# Reading the interface between a minibinder and a DUF1905 protein

The binder covers a surface of strands and loops on a DUF1905 domain-containing protein from Campylobacterota, where exposed aromatic rings lie among lysines and arginines. All structures and binding outcomes here are computed predictions, with no measurements behind them.

Target sequence: MCNTIQKSYKFKSVLIQPNGWVFAPLPSSLKIEAVHPFGRTPIVATIDNNSWNTSIWTQKDGQSMIAIPKKIRGSLCKGDTVKIKFIFDHDRFV

Starting 84-residue minibinder: QSMEDRLYELVKRIAELAKQGKEEEARKLLEEAARIAVEEDEDQGQAAMYALLKKAMSEEEFKRYFSIFKRAVRRARKEKAAQQ

Initially, binder helix 1 meets target F38 and R40, while helix 3 reaches target W21, W57 and P69. Each trial makes one or more swaps in the working design, the best binder so far.

## Trial 1: E4K

What effect does E4K have on binding? Predicted binding suffers. In helix 1, binder E4 forms salt bridges with target R40 and R92 and hydrogen bonds with target T54 and S55. The variant has no reliable placement, plausibly because lysine puts a positive charge beside the arginines.

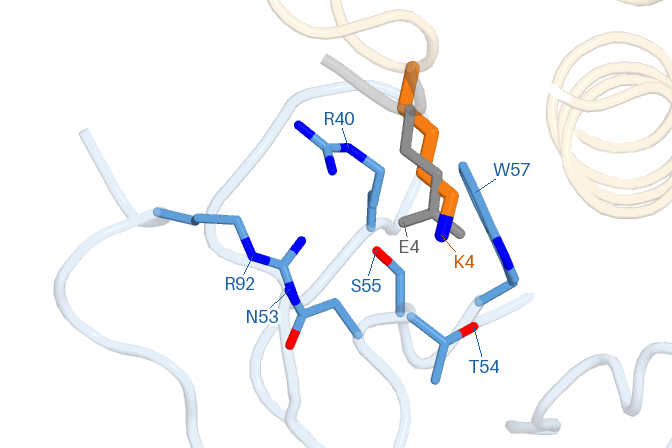
E4K near target R40, T54, S55 and R92, with the old side chain gray, the new one orange and target residues blue. Here and below, any dashes link polar atoms that lie close in one sampled model; the description keeps to bonds found in a majority of the models.

## Trial 2: Y8H

How does Y8H look for binding? Poor: modelled binding deteriorates. Binder Y8, in helix 1, rests against target H36, P37 and F38. Histidine's smaller ring may cover this patch less well, though its contacts are uncertain.

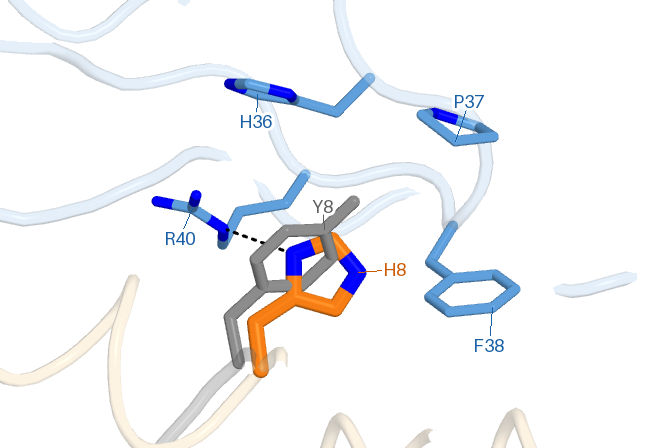
Y8H beside target H36, P37, F38 and R40.

## Trial 3: F62H

If we make F62H, do we lose affinity? Yes, predicted affinity falls. Binder F62, in helix 4, only grazes target N19, and the variant cannot be placed with confidence. So faint a contact does not explain the loss.

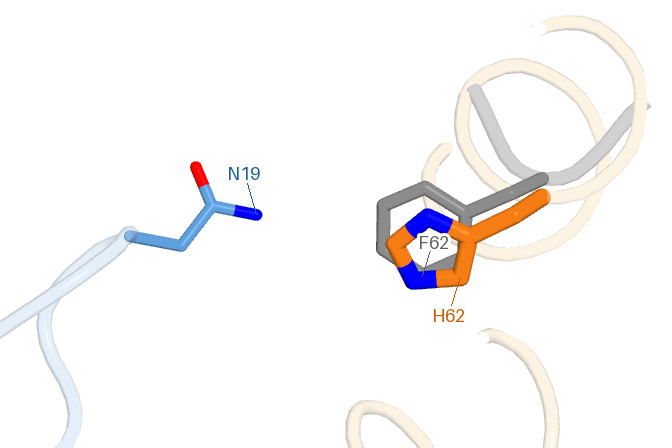
F62H near target N19, with the variant laid onto the earlier design's pose.

## Trial 4: Q46K/A48L

Is Q46K/A48L a stronger or weaker binder than the working design? A weaker one, as modelled. In helix 3, binder Q46 lies against target W21, and binder A48 against target W57. The variant's arrangement is unclear, and added charge, added bulk or both could be responsible.

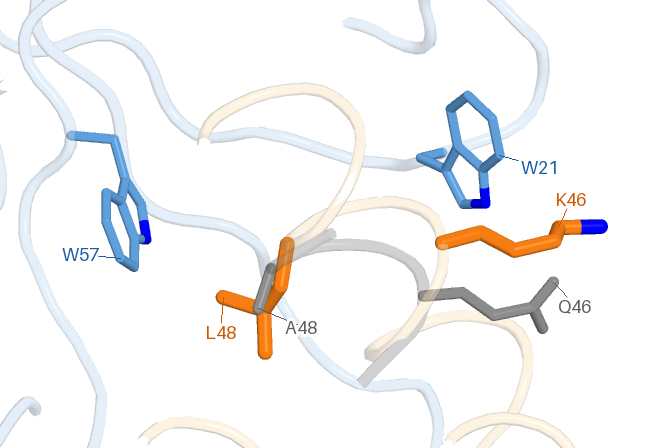
Q46K/A48L with target W21 and W57.

## Trial 5: A47Q/L52E

How does A47Q/L52E compare with the working design? Its predicted affinity falls short. In helix 3, binder A47 brushes target W21, F23 and A67, while binder L52 nestles against target F38 and W57. No dependable complex emerges. Polar side chains probably suit these nonpolar surroundings poorly, but neither swap is tested alone.

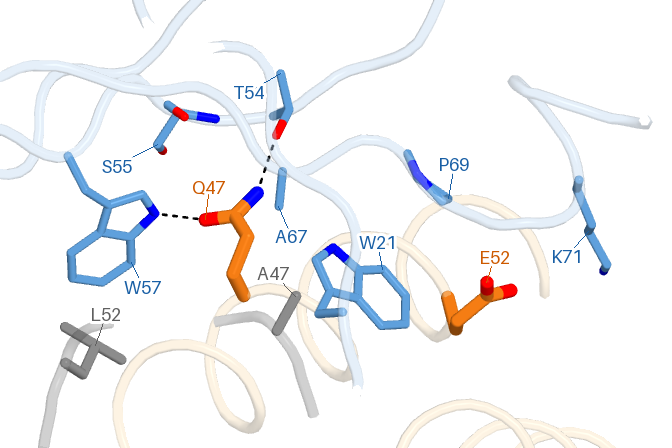
A47Q/L52E among target W21, W57, A67 and P69.

## Trial 6: Q44Y

What does Q44Y do to binding? Predicted binding improves, and the swap joins the working design. Binder Q44, in helix 3, touches target P69 and hydrogen bonds to the backbone of target N53. Tyrosine instead hydrogen bonds to target T54 and lies against T54, A67 and P69. The ring likely helps by covering more surface while still offering a polar group.

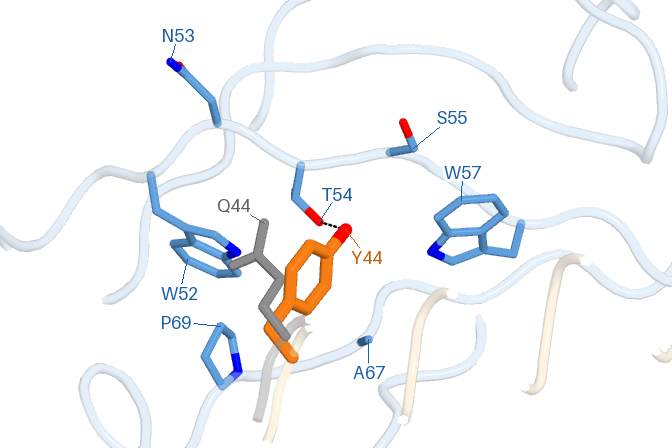
Q44Y with target N53, T54, A67 and P69.

## Trial 7: Q46K

How does Q46K look by itself? Very poor: computed binding deteriorates sharply. Binder Q46 leans on target W21, whereas the lysine variant finds no convincing fit. Added positive charge may be unwelcome on a target face that already carries K70 and R73.

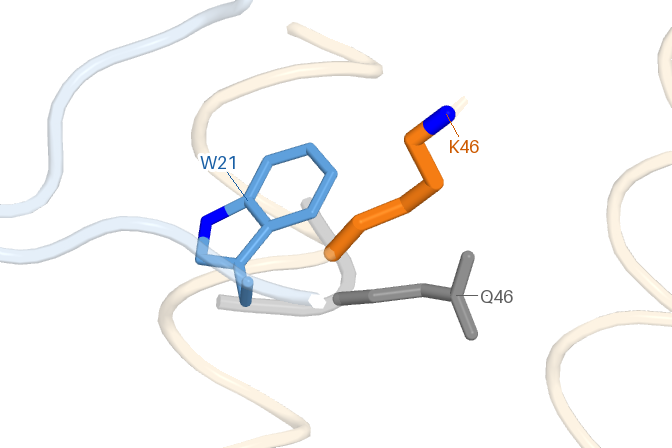
Q46K beside target W21.

## Trial 8: D5S

Does D5S cost affinity? Yes, predicted affinity falls steeply. Binder D5, in helix 1, forms a salt bridge with target R40. Neutral serine cannot supply that charge pairing, which may be why the variant lacks a reliable placement.

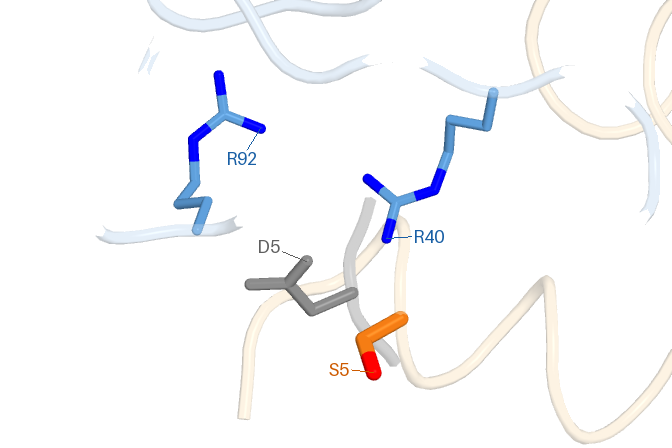
D5S near target R40 and R92.

## Trial 9: Y44F/A51Y

Which describes Y44F/A51Y, a stronger binder or a weaker one? The prediction is a weaker one. Without the hydroxyl, binder F44 keeps target A67 and P69 but loses the hydrogen bond to T54. In helix 3, binder A51 touches target W57, and Y51 also reaches target F23, Q59 and M65.

Among other shifts, binder E4 loses its salt bridge to target R40, while binder D5 gains one to target R92. The missing hydroxyl or displacement by the larger ring could each contribute.

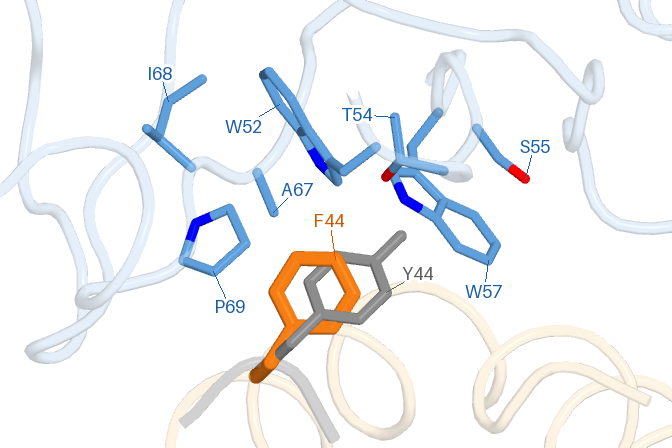
Y44F with target T54, A67 and P69.

## Trial 10: A15G

How does A15G measure up to the working design? It falls short in modelled affinity. Binder A15 only skims target F38, and the variant's contacts are uncertain. Glycine may loosen helix 1, remove a small nonpolar contact, or both.

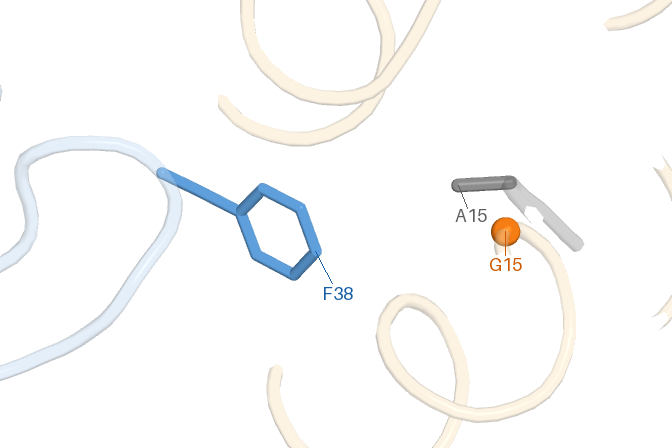
A15G beside target F38.

## Trial 11: Y44N/Y50L

What is the effect of Y44N/Y50L? Binding is expected to suffer. Binder Y44 engages target T54, A67 and P69, while binder Y50, also in helix 3, covers target P18, N19, W21 and F23. With both rings gone, no trustworthy arrangement emerges. Reduced coverage is a plausible cause, though the swaps cannot be separated.

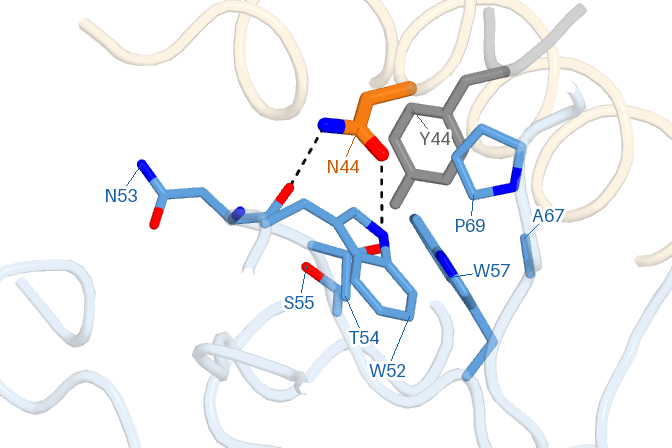
Y44N near target T54, A67 and P69.

## Trial 12: Q46R

How does Q46R look for binding? Very poor, with a large predicted loss. Binder Q46 sits against target W21, and although arginine can stack on tryptophan, this variant has no clear docking position. The resemblance to Q46K suggests that positive charge is the difficulty.

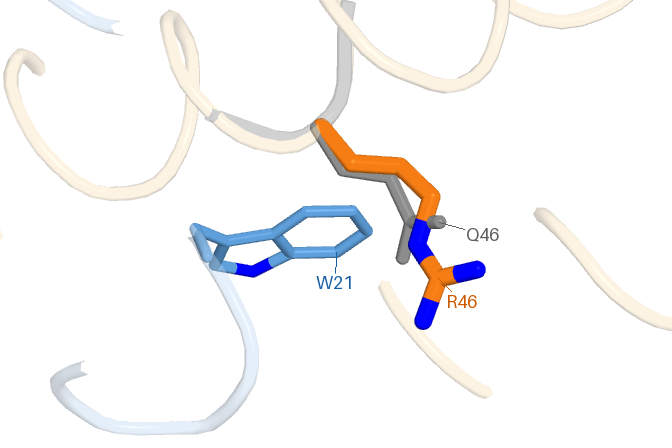
Q46R beside target W21.

## Trial 13: Q20E/K55G

If we make Q20E/K55G, do we lose affinity? No, the predicted gain is large, and both swaps enter the working design. Binder position 20, in helix 1, has no lasting target contact before or after. Binder K55, in helix 3, lies against target F38, Q59 and K60 and hydrogen bonds to the T58 backbone, whereas glycine merely brushes F38 and K60.

Binder D5 gains a salt bridge to target R92, while binder A48 and L52 lose their packing against target W57 and F38, respectively. These contacts do not readily explain the gain. Both swaps make the binder more negative, which may suit this basic surface, but neither can take the credit alone.

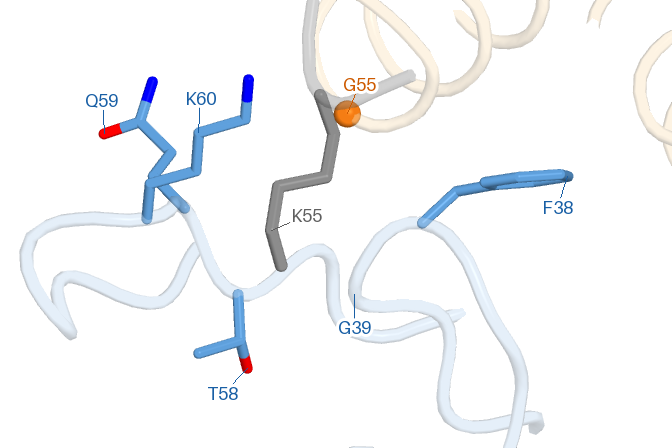
K55G with target F38, T58, Q59 and K60.

## Trial 14: A51L

Does A51L make a stronger binder or a weaker one? A weaker one, by prediction. Leucine keeps alanine's contact with target W57 and adds F23, and binder L52 regains target F38. However, binder A15, Y44 and Y50 lose packing against target F38, T54 and F23, respectively. Bulk here may push other residues out of place, a reading that also fits the A51Y trial.

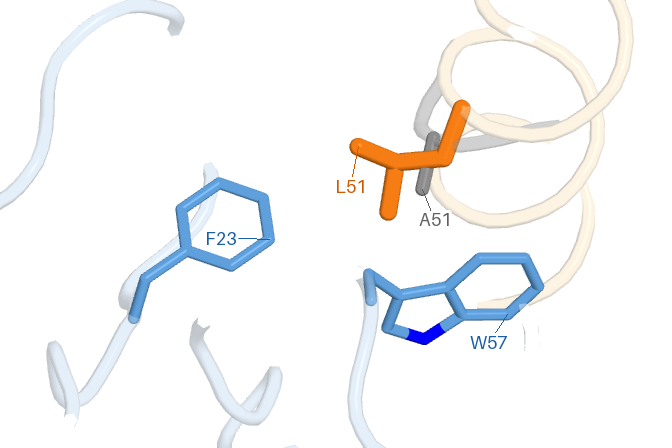
A51L with target F23 and W57.

## Trial 15: A48T

How does A48T compare in affinity? It is predicted to outperform the working design, and it is carried forward. At this stage, both alanine and threonine only graze target W57.

Binder D43 gains a salt bridge to target R73, binder Y44 reaches target I68, and binder A47 settles against target F23. Meanwhile, binder E4 and D5 lose their bridges to target R92, and binder Y8 leaves target P37. The benefit may therefore come indirectly, from a shift in how the binder sits.

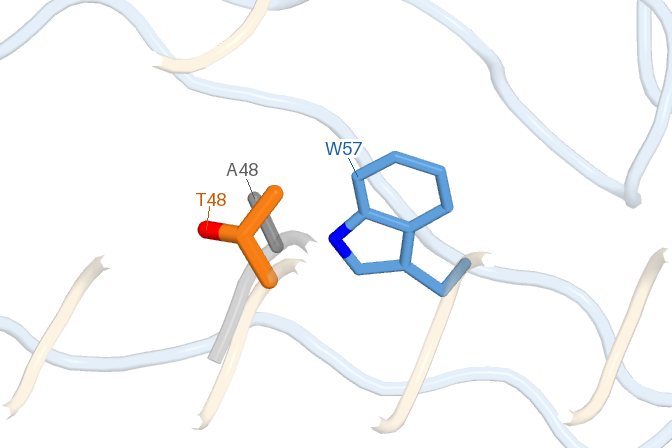
A48T beside target W57.

## Trial 16: D43T/Q46E

How does D43T/Q46E affect binding? Unfavourably: computed binding suffers. Binder D43, in helix 3, touches target K70 and pairs with target R73, whereas threonine only skims target W21. Binder E46 keeps glutamine's contact with target W21 and adds a hydrogen bond, and binder Y50 trades target P18 for W21. The lost salt bridge may outweigh the new bond, though neither swap is isolated.

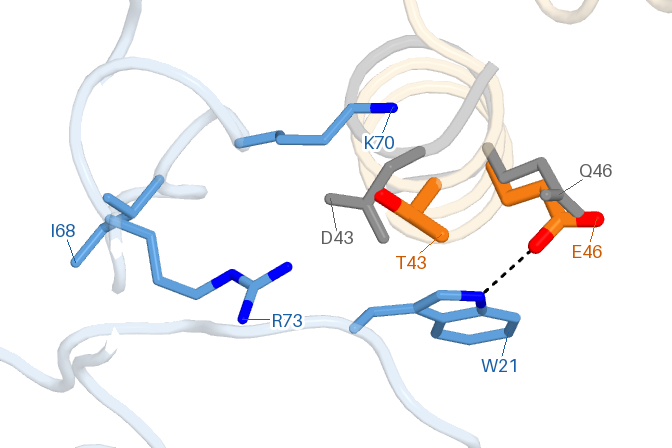
D43T/Q46E with target W21, I68, K70 and R73.

## Trial 17: Y50F

How does Y50F look? Unremarkable, with predicted binding about the same, so the working design keeps tyrosine. Both rings contact target P18 and F23. Phenylalanine adds target N19 and W21, and binder E4 regains its bridge to target R92. The hydroxyl appears dispensable here.

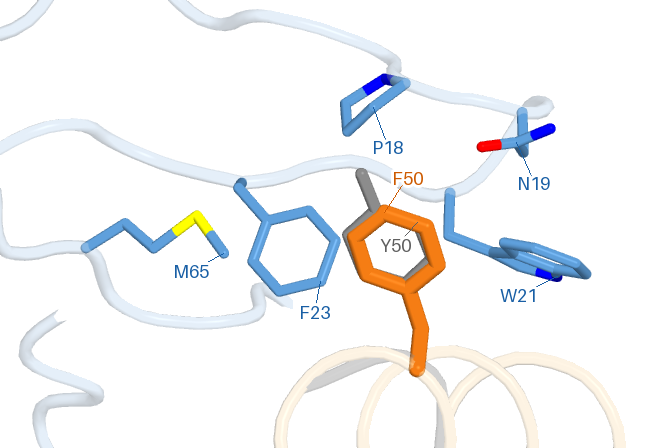
Y50F among target P18, N19, W21 and F23.

## Trial 18: D5L/A47I

Do we lose affinity with D5L/A47I? Yes, modelled affinity falls greatly. Binder position 5 gives up its salt bridge with target R40 for a glancing contact with target V94. Binder A47 touches target W21 and F23, while isoleucine meets W21, A67 and P69.

Binder E4 and Y8 also lose some packing, although binder D41 gains a salt bridge to target K71. As with D5S, losing the acid is a likely cause, but A47I may contribute.

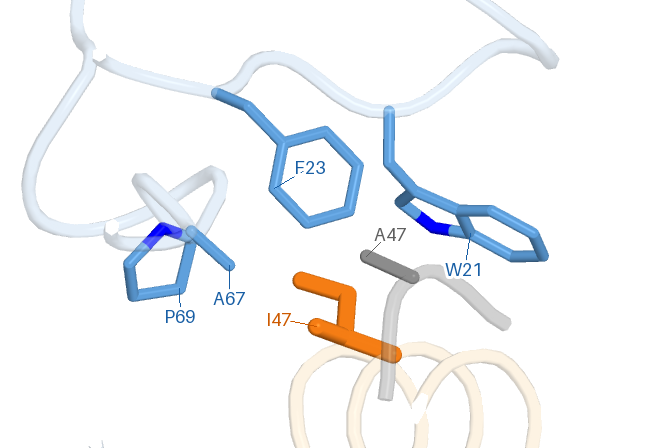
A47I with target W21, F23, A67 and P69.

## The resulting design

The best design carries Q20E/Q44Y/A48T/K55G. It has a confidently modelled interface and is predicted to bind far better than the start.

Final sequence: QSMEDRLYELVKRIAELAKEGKEEEARKLLEEAARIAVEEDEDYGQATMYALLKGAMSEEEFKRYFSIFKRAVRRARKEKAAQQ

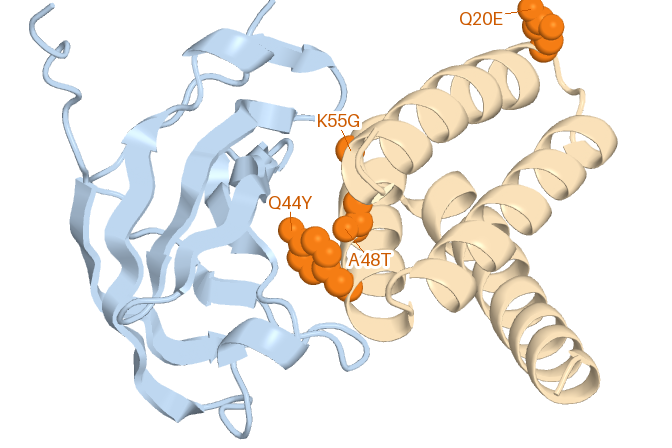
The whole final complex, with the target pale blue, the binder pale orange and side chains that differ from the start as orange spheres.

## What this target wants

The predictions favour acids facing the target's arginines: binder E4 and D5 at target R40, and probably binder D43 at target R73. They favour tyrosine at binder position 44, against target T54 and P69, and at position 8, against target F38. At binder position 50, tyrosine and phenylalanine serve about equally.

Around the target's aromatic rings, the favoured binder keeps small alanines at 15, 47 and 51, neutral Q46 and nonpolar L52, though the evidence for 47 and 52 comes from paired swaps. Binder T48 improves predicted binding, as do E20 and G55 together.

The predictions argue against positive charge at binder positions 4 and 46, removing the acid at 5, histidine at 8 or 62, glycine at 15 and bulk at 51.